The target is the acyl carrier protein of Pectobacteriaceae.

Target sequence: MDMHNTNIIDIIHDVTGLKVDNIDAELSVVGVDSVGLLDVIFKIEEDMGIEFSADELSIENFFSVRKICQVVTFAKERNNN

Starting antibody Fv, with VH and VL each numbered sequentially: VH: EVQLVESGGGLVQPGGSLRLSCAASGFTSSDYSMHWVRQAPGKGLEWVAYINMLTSYTSYADSVKGRFTISADTSKNTAYLQMNSLRAEDTAVYYCARRSLGPRLVIAFDYWGQGTLVTVSS VL: DIQMTQSPSSLSASVGDRVTITCRASQSIRFYLAWYQQKPGKAPKLLIYSYNKLASGVPSRFSGSRSGTDFTLTISSLQPEDFATYYCQQIRYRHFTFGQGTKVEIK

In silico complex, binder last:
Amino acid sequence: MDMHNTNIIDIIHDVTGLKVDNIDAELSVVGVDSVGLLDVIFKIEEDMGIEFSADELSIENFFSVRKICQVVTFAKERNNN
Amino acid sequence: EVQLVESGGGLVQPGGSLRLSCAASGFTSSDYSMHWVRQAPGKGLEWVAYINMLTSYTSYADSVKGRFTISADTSKNTAYLQMNSLRAEDTAVYYCARRSLGPRLVIAFDYWGQGTLVTVSS
Amino acid sequence: DIQMTQSPSSLSASVGDRVTITCRASQSIRFYLAWYQQKPGKAPKLLIYSYNKLASGVPSRFSGSRSGTDFTLTISSLQPEDFATYYCQQIRYRHFTFGQGTKVEIK
């Protein structure tokens, strides 16, 4: 969780220029728009070597850094099994 | 319900300018991007530009960068494409198309207008 | 930019035929591919997103599949309203490249 939080925060900063200090904050309120969110998703898949399924791609799963970390963990466990 | 209507097309000489409009109706949110896609007579589809209707972030195809400017008036739910220094190869039907994020991420252009014709006559 | 290569450029078919159209990406785009239908004088209409998910209202005779960077649109039993031009589009990378189109004509 803590390692994923740092990686996700760094990706958001690299892609959007936004700094996230609260992992529970709604990313849209922080300033991550729909275009930026897709760019973040794509960068996560590239950097972490995962593929999100269509079912995992929902606004709820990408609402905040915490939610993203949860769906990343789920996707990684699914890939290892 | 959700409807996109383009306007502003016409005949223009090379080097001239036109401003296209894409008026949206039936939307309940501004969290979407509006895209311009063009189609030259008898040819395929070519992406041109987009604007995020919420944040005003923009991006352009290399073929139009520096000549075209996309903008929005969120109070009118309208996107605009200002086309300057027009060339014969810009002759096309110009469509506007929407990409939005609902509860499920639909990563595609789900709504299209009917297009407006731009003819650049040499 | 990503190149999207469709084949064939055109085909002739009869009502009831199984039709297959392919689209190859020049590099991996994973599942970020859409298919559109366009009839003469009309705007494109979304058929399939995420390479195999049907858009709302699209008949089940349409389906999509993927093998690596090769994507396939299949019409299991061609209907009169299916004579149109079909485009693939990648949406993984900016510029959102379209294939050149495949025209499906009545035989």

None of these binders has been made or tested, so every structure and every effect on binding is a prediction.

What happens with VH Leu101→Val + Gly102→Ile? Both sit in CDR-H3, where Leu101 rests against the target's Ser34 and Ile59 and Gly102 only grazes Ile59. Predicted binding is reduced, and the starting antibody remains the working design. The mutant cannot be placed reliably on the target. Two adjacent β-branched residues may restrict the loop, but neither edit can be blamed separately.

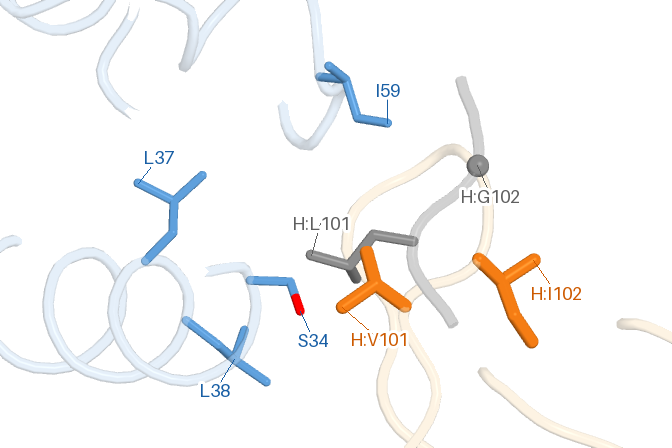
VH Leu101→Val + Gly102→Ile near the target's Ser34, Leu37, Leu38 and Ile59, with old side chains gray, new ones orange and target residues blue. Throughout, dashed lines are the polar contacts of just the one model drawn; the text goes by what most predictions agree on, which may be fewer bonds.

How does VH Gly102→Met + VL Phe31→Tyr + VL Arg92→Trp fare? Besides the glycine, this replaces Phe31 of CDR-L1, which lies against the target's Phe52 and Leu57, and Arg92 of CDR-L3, which leans on the target's Phe42. The combination is expected to reduce affinity and is set aside. No dependable binding mode emerges. All three residues grow, so crowding is plausible, though its location is unknown.

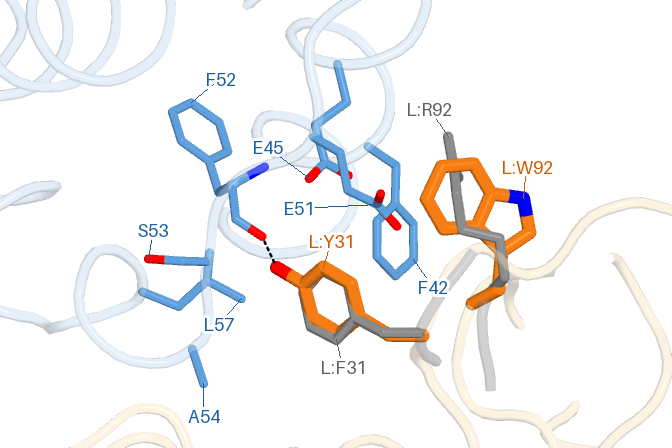
VL Phe31→Tyr + Arg92→Trp with the target's Phe42, Glu45, Phe52 and Leu57.

What about VH Ser33→Ala + VL Arg94→Phe? Ser33 in CDR-H1 brushes the target's Val35, while Arg94 in CDR-L3 forms a salt bridge with the target's Asp39. Predicted binding is reduced, so neither edit stays. The mutant's position on the target is uncertain. Phenylalanine cannot pair with a carboxylate, which makes the salt bridge the natural suspect, but losing the serine hydroxyl could also matter.

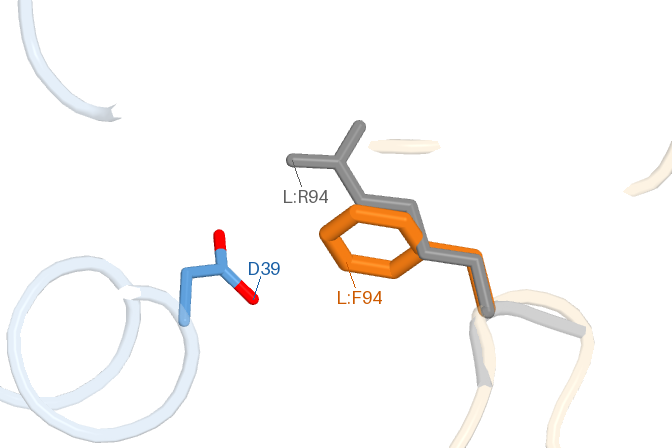
VL Arg94→Phe, overlaid on the earlier pose, beside the target's Asp39.

What does VH Arg104→Asp do on its own? This CDR-H3 arginine makes only light contact with the target's Asp55, Leu57 and Ser58. The edit is expected to reduce affinity, and arginine stays. The mutant has no well-defined bound arrangement. Placing a negative charge near Asp55, on an already acidic protein, probably introduces repulsion. Even a lightly touching residue can matter through its charge.

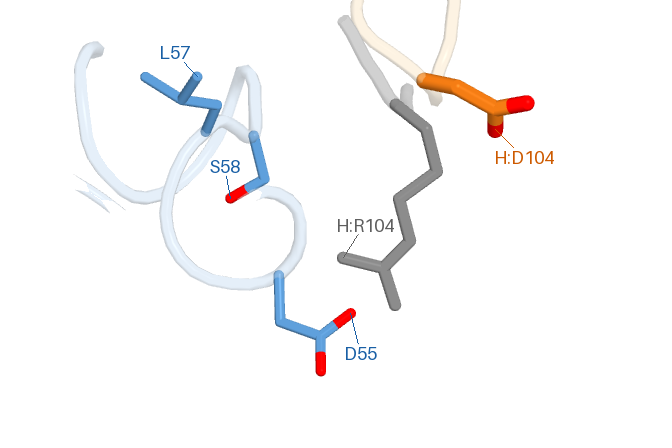
VH Arg104→Asp with the target's Asp55, Leu57 and Ser58.

And VL Tyr32→Pro? The CDR-L1 tyrosine sets its ring against the target's Phe42 and hydrogen-bonds to the target's Glu45. With proline, predicted binding is reduced and no trustworthy complex is obtained, so the working design stands. Proline offers neither an aromatic ring nor a hydroxyl, and it constrains the backbone. Any of these differences could explain the result.

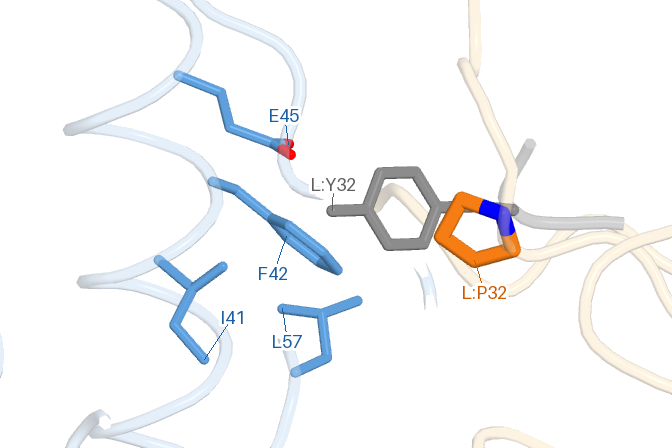
VL Tyr32→Pro, overlaid on the earlier pose, with the target's Ile41, Phe42, Glu45 and Leu57.

What if VH Gly102→Thr is the only edit? The glycine, again, just reaches the target's Ile59. Threonine is expected to reduce affinity and is dropped. The mutant's placement is once more unreliable, and this time position 102 alone is responsible. So faint a contact hardly explains that; more likely the loop's shape accommodates a branched or bulky residue poorly here.

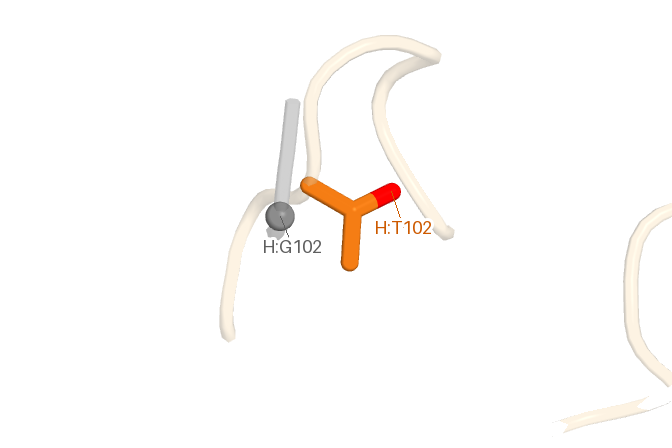
VH Gly102→Thr, with no target residue near enough to be drawn.

Where does VH Ser56→Gly + VL Phe31→Met lead? Ser56 in CDR-H2 has no consistent contact with the target, and Phe31 covers the target's Phe52 and Leu57. Predicted binding is improved, and this mutant becomes the working design. Met31 keeps both partners and adds the target's Ser53 and Ala54, although VL Arg30 loses its salt bridge to the target's Glu45. A flexible hydrophobic chain may follow this surface better than a ring. Gly56 makes no steady contact but could still contribute through loop shape.

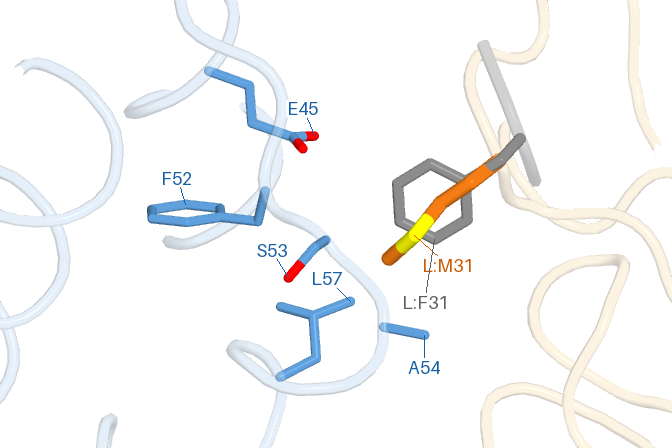
VL Phe31→Met with the target's Phe52, Ser53, Ala54 and Leu57.

What comes of VH Tyr32→His? This tyrosine, in CDR-H1, only skims the target's Ser34. The edit is expected to enhance affinity and is carried forward. His32 itself merely brushes the target's Ser28 and Asp33, but other residues engage: VH Ser33 now hydrogen-bonds to the target's Ser34, and VH Tyr50 to the target's Asp33. The benefit looks indirect, with the smaller ring perhaps letting VH settle better against this polar patch.

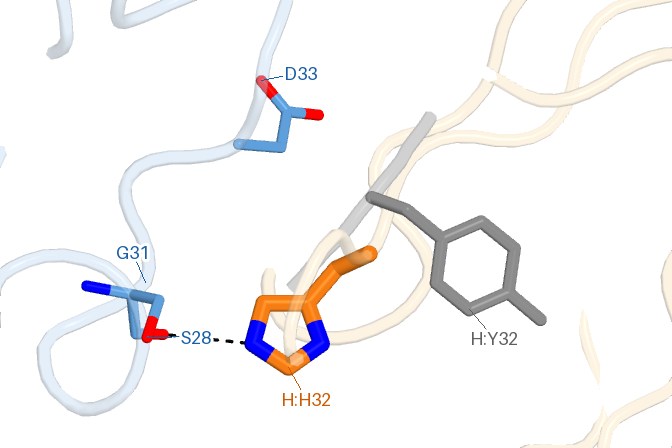
VH Tyr32→His with the target's Ser28, Gly31 and Asp33, the old binder overlaid on the new pose.

How about VL Lys53→His + Tyr93→His? Lys53 in CDR-L2 rests on the target's Ala54, and Tyr93 in CDR-L3 has no regular partner. Predicted binding is essentially unchanged, and the working design is kept as it was. His53 touches Ala54 more lightly, His93 finds no steady contact, and VH Ser30 gains a hydrogen bond to the target's Ser28. Both edited positions seem peripheral.

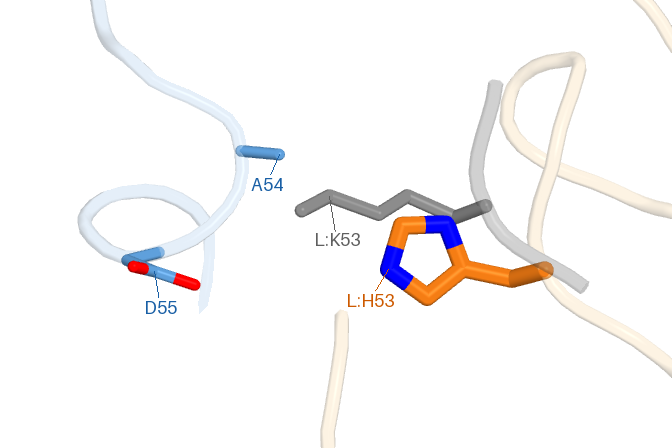
VL Lys53→His near the target's Ala54 and Asp55.

What follows from VH Tyr50→Lys + VH Ile107→Met + VL Tyr32→Leu? Tyr50 in CDR-H2 hydrogen-bonds to the target's Asp33 and lies against it and Val35. Ile107 in CDR-H3 meets the target's Leu38. VL Tyr32 contacts the target's Phe42, Leu57 and Glu45, with a hydrogen bond to the last. Predicted binding is greatly reduced, and all three edits are discarded. No convincing complex forms. Removing two tyrosines that each supply packing and a hydrogen bond is probably costly, though the individual effects cannot be separated.

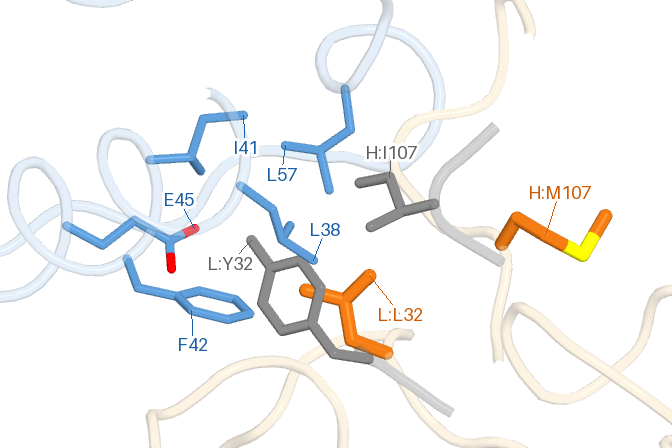
VL Tyr32→Leu + VH Ile107→Met with the target's Leu38, Ile41, Phe42, Glu45 and Leu57.

What is the effect of VH Leu54→Lys + VL Ile91→Leu? Leu54 in CDR-H2 grazes the target's Ser28, Val29 and Gly31, and Ile91 in CDR-L3 grazes the target's Leu38 and Phe42. The pair is expected to reduce affinity sharply and is not adopted. The mutant cannot be positioned with any certainty, and such light original contacts do not explain why.

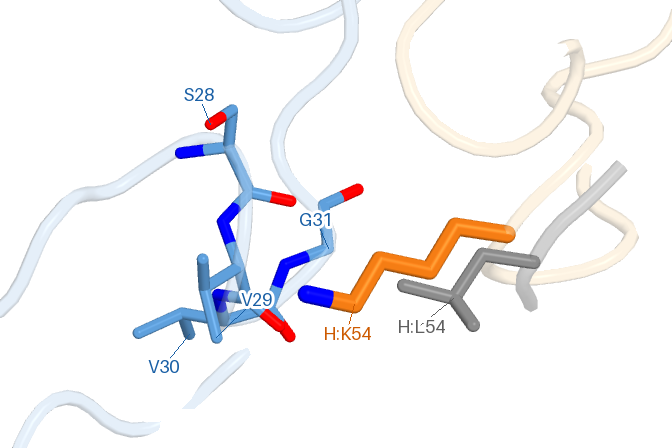
VH Leu54→Lys, overlaid on the earlier pose, with the target's Ser28, Val29, Val30 and Gly31.

What happens with VH Arg99→Leu? In the working design this CDR-H3 arginine both presses against the target's Ser34 and hydrogen-bonds to it. Predicted binding is improved, and leucine is taken forward. Leu99 keeps the packing and gives up the hydrogen bond, with no new contact to account for the gain. Perhaps a long, positively charged side chain is awkward to bury at this spot.

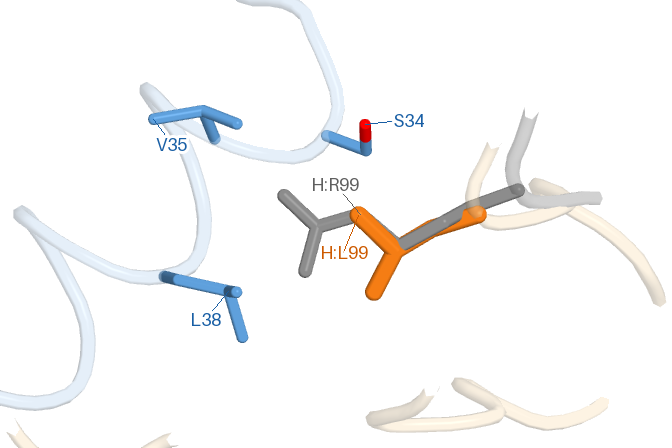
VH Arg99→Leu with the target's Ser34, Val35 and Leu38.

What then of VH Leu99→Asp + Leu101→Ile + Gly102→Ser? Both leucines lie against the target's Ser34, and the glycine is at the fringe of the target's Ile59. Together the edits are expected to enhance affinity, and all three enter the working design. Asp99 hydrogen-bonds to Ser34, Ile101 keeps its packing, and Ser102 has no steady contact. VH Leu105 gains the target's Ile41 and VH Ile107 gains Ser34, while VH Pro103 loses a backbone hydrogen bond to Ile59.

The loop appears to reseat, and no single edit can take the credit. Aspartate and leucine are both shorter than the original Arg99, so size may matter more than polarity there. Serine may be small enough for position 102 where threonine was not, although its neighbors have changed too.

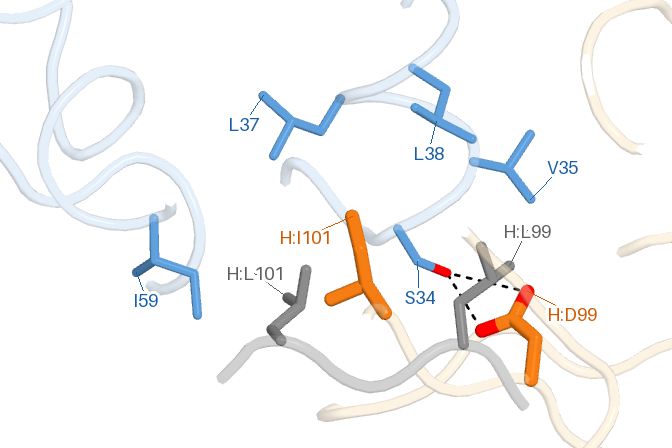
VH Leu99→Asp + Leu101→Ile with the target's Ser34, Val35, Leu38 and Ile59.

How does VH Leu54→Ile + VL Arg30→Pro + VL Phe96→Asp turn out? Leu54 still skims the target's Ser28, Val29 and Gly31. Arg30 in CDR-L1 forms a salt bridge with the target's Glu45, leans on Glu51 and hydrogen-bonds to the backbone of Phe52. Phe96 in CDR-L3 covers the target's Val35. Predicted binding is much reduced, leaving the working design in place. Ile54 packs against Gly31, but Pro30 retains only the Glu51 contact and Asp96 loses hold of the target. Giving up a charge pair and a hydrophobic contact together probably outweighs the added packing.

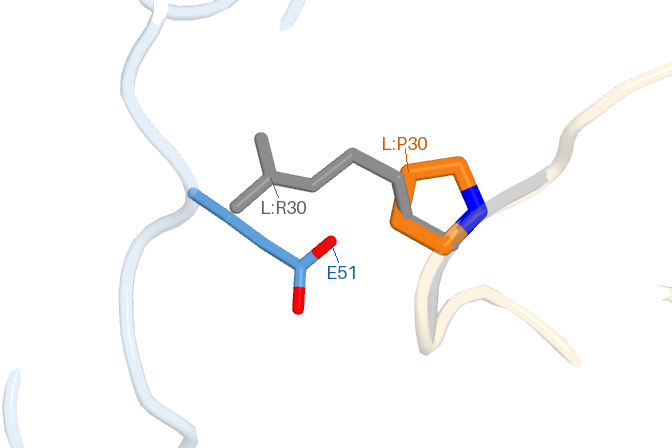
VL Arg30→Pro beside the target's Glu51, the old binder overlaid on the new pose.

What about VH Leu54→Arg + VL Ile91→Leu? Leu54 has the same light contacts, and Ile91 just touches the target's Leu38. This mutant is expected to enhance affinity and becomes the working design. Arg54 hydrogen-bonds to the backbone of the target's Val29, and Leu91 brushes the target's Leu38 and Phe42. VH Tyr57 gains contact with the target's Thr16, while VH Asn52 loses a hydrogen bond to the target's Asp33.

The same VL edit accompanied Lys54, so arginine's longer reach and multiple hydrogen-bond donors may make the difference. CDR-H3 has changed in between, however, so the comparison is imperfect.

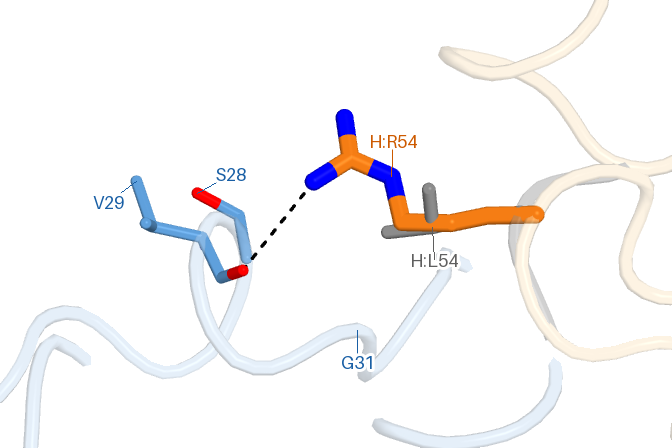
VH Leu54→Arg with the target's Ser28, Val29 and Gly31.

Where does VH Asn52→His + VL Tyr32→Lys take the design? Asn52 in CDR-H2 hydrogen-bonds to the backbone of the target's Gly31 and rests on Asp33, while VL Tyr32 lies against the target's Phe42. Predicted binding is strongly reduced, and both edits are left behind. The mutant has no reliable placement. Lysine may be a poor partner for Phe42, and histidine may not reproduce asparagine's hydrogen-bond geometry; either could be responsible.

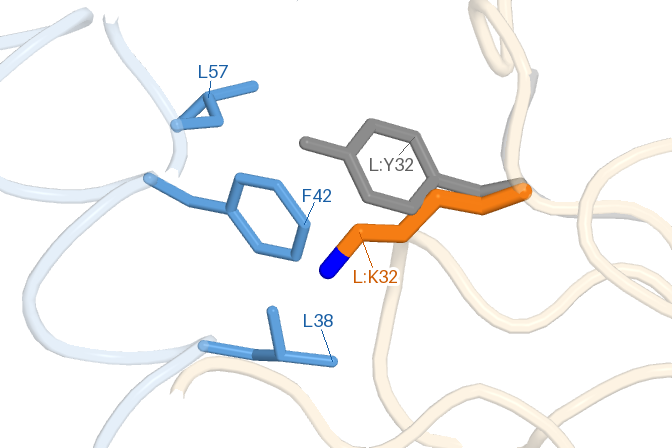
VL Tyr32→Lys, overlaid on the earlier pose, with the target's Leu38, Phe42 and Leu57.

What results from VL Arg30→Asn + Tyr32→Trp? Arg30 now forms salt bridges with the target's Glu45 and Glu51 and hydrogen-bonds to the backbone of Phe52, while Tyr32 meets the target's Phe42. The pair is expected to reduce affinity substantially and is not kept. Trp32 spreads over the target's Leu38, Phe42 and Leu57, but Asn30 scarcely reaches the arginine's partners. VH Ser33 and VH Arg54 also lose their hydrogen bonds to the target. Extra hydrophobic contact apparently cannot replace the salt bridges, and the larger ring may itself shift the antibody.

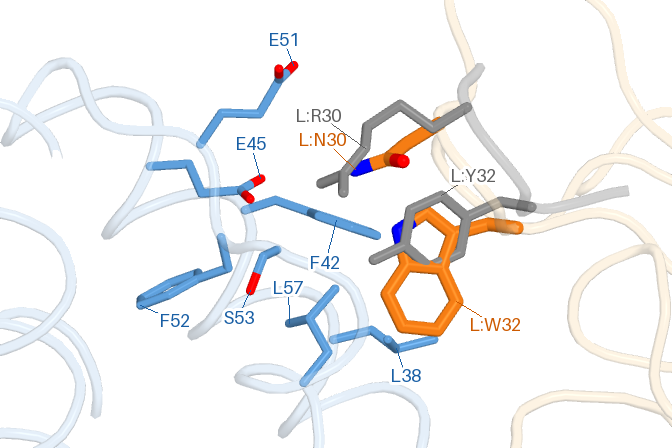
VL Arg30→Asn + Tyr32→Trp with the target's Leu38, Phe42, Glu45, Glu51, Phe52 and Leu57.

The best design overall is the one reached with VH Leu54→Arg + VL Ile91→Leu. It also carries VH Tyr32→His + Ser56→Gly + Arg99→Asp + Leu101→Ile + Gly102→Ser and VL Phe31→Met. Its predicted binding is greatly improved over the start, and its interface is modelled with confidence.

Its sequence is: VH: EVQLVESGGGLVQPGGSLRLSCAASGFTSSDHSMHWVRQAPGKGLEWVAYINMRTGYTSYADSVKGRFTISADTSKNTAYLQMNSLRAEDTAVYYCARDSISPRLVIAFDYWGQGTLVTVSS VL: DIQMTQSPSSLSASVGDRVTITCRASQSIRMYLAWYQQKPGKAPKLLIYSYNKLASGVPSRFSGSRSGTDFTLTISSLQPEDFATYYCQQLRYRHFTFGQGTKVEIK

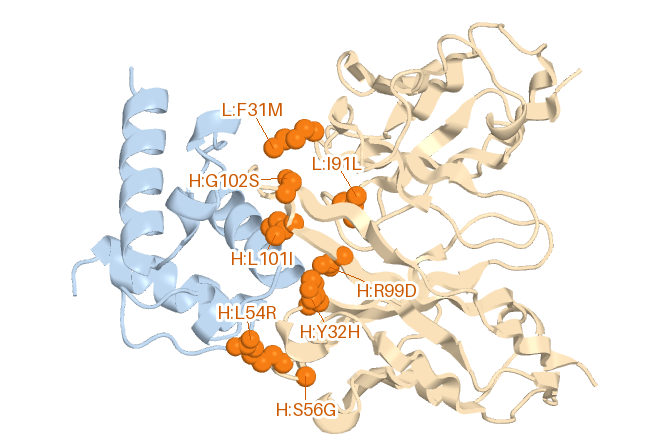
The whole final complex, with the target pale blue, the binder pale orange and side chains that differ from the start as orange spheres.

So what does this target want from a binder? The predictions favor positive charge facing its acidic residues: VL Arg30 at Glu45 and Glu51, VL Arg94 at Asp39, and VH Arg104 at the backbone of Asp55 and Leu57. They favor nonpolar cover for its hydrophobic face, with VH Leu105 against Leu37, Ile41, Leu57, Ile59 and Phe62, VH Ile107 on Leu38, and VL Phe96 on Val35. The target's Phe42 is met by VL Tyr32 and Arg92.

Along the target's stretch from Val29 to Ser34, the predictions favor well-placed hydrogen bonds. VH Arg54 and Asn52 reach the backbone, VH Tyr50 meets Asp33, and VH Ser33 and Asp99 meet Ser34, with VH Ile101 packed alongside. Histidine suits VH 32 better than tyrosine.

They disfavor a negative charge at VH 104, a return to arginine at VH 99, and residues larger than serine at VH 102. Every mutant replacing VL Arg30 or VL Tyr32 is also predicted to bind less well, though most carry other edits, so both residues are best retained.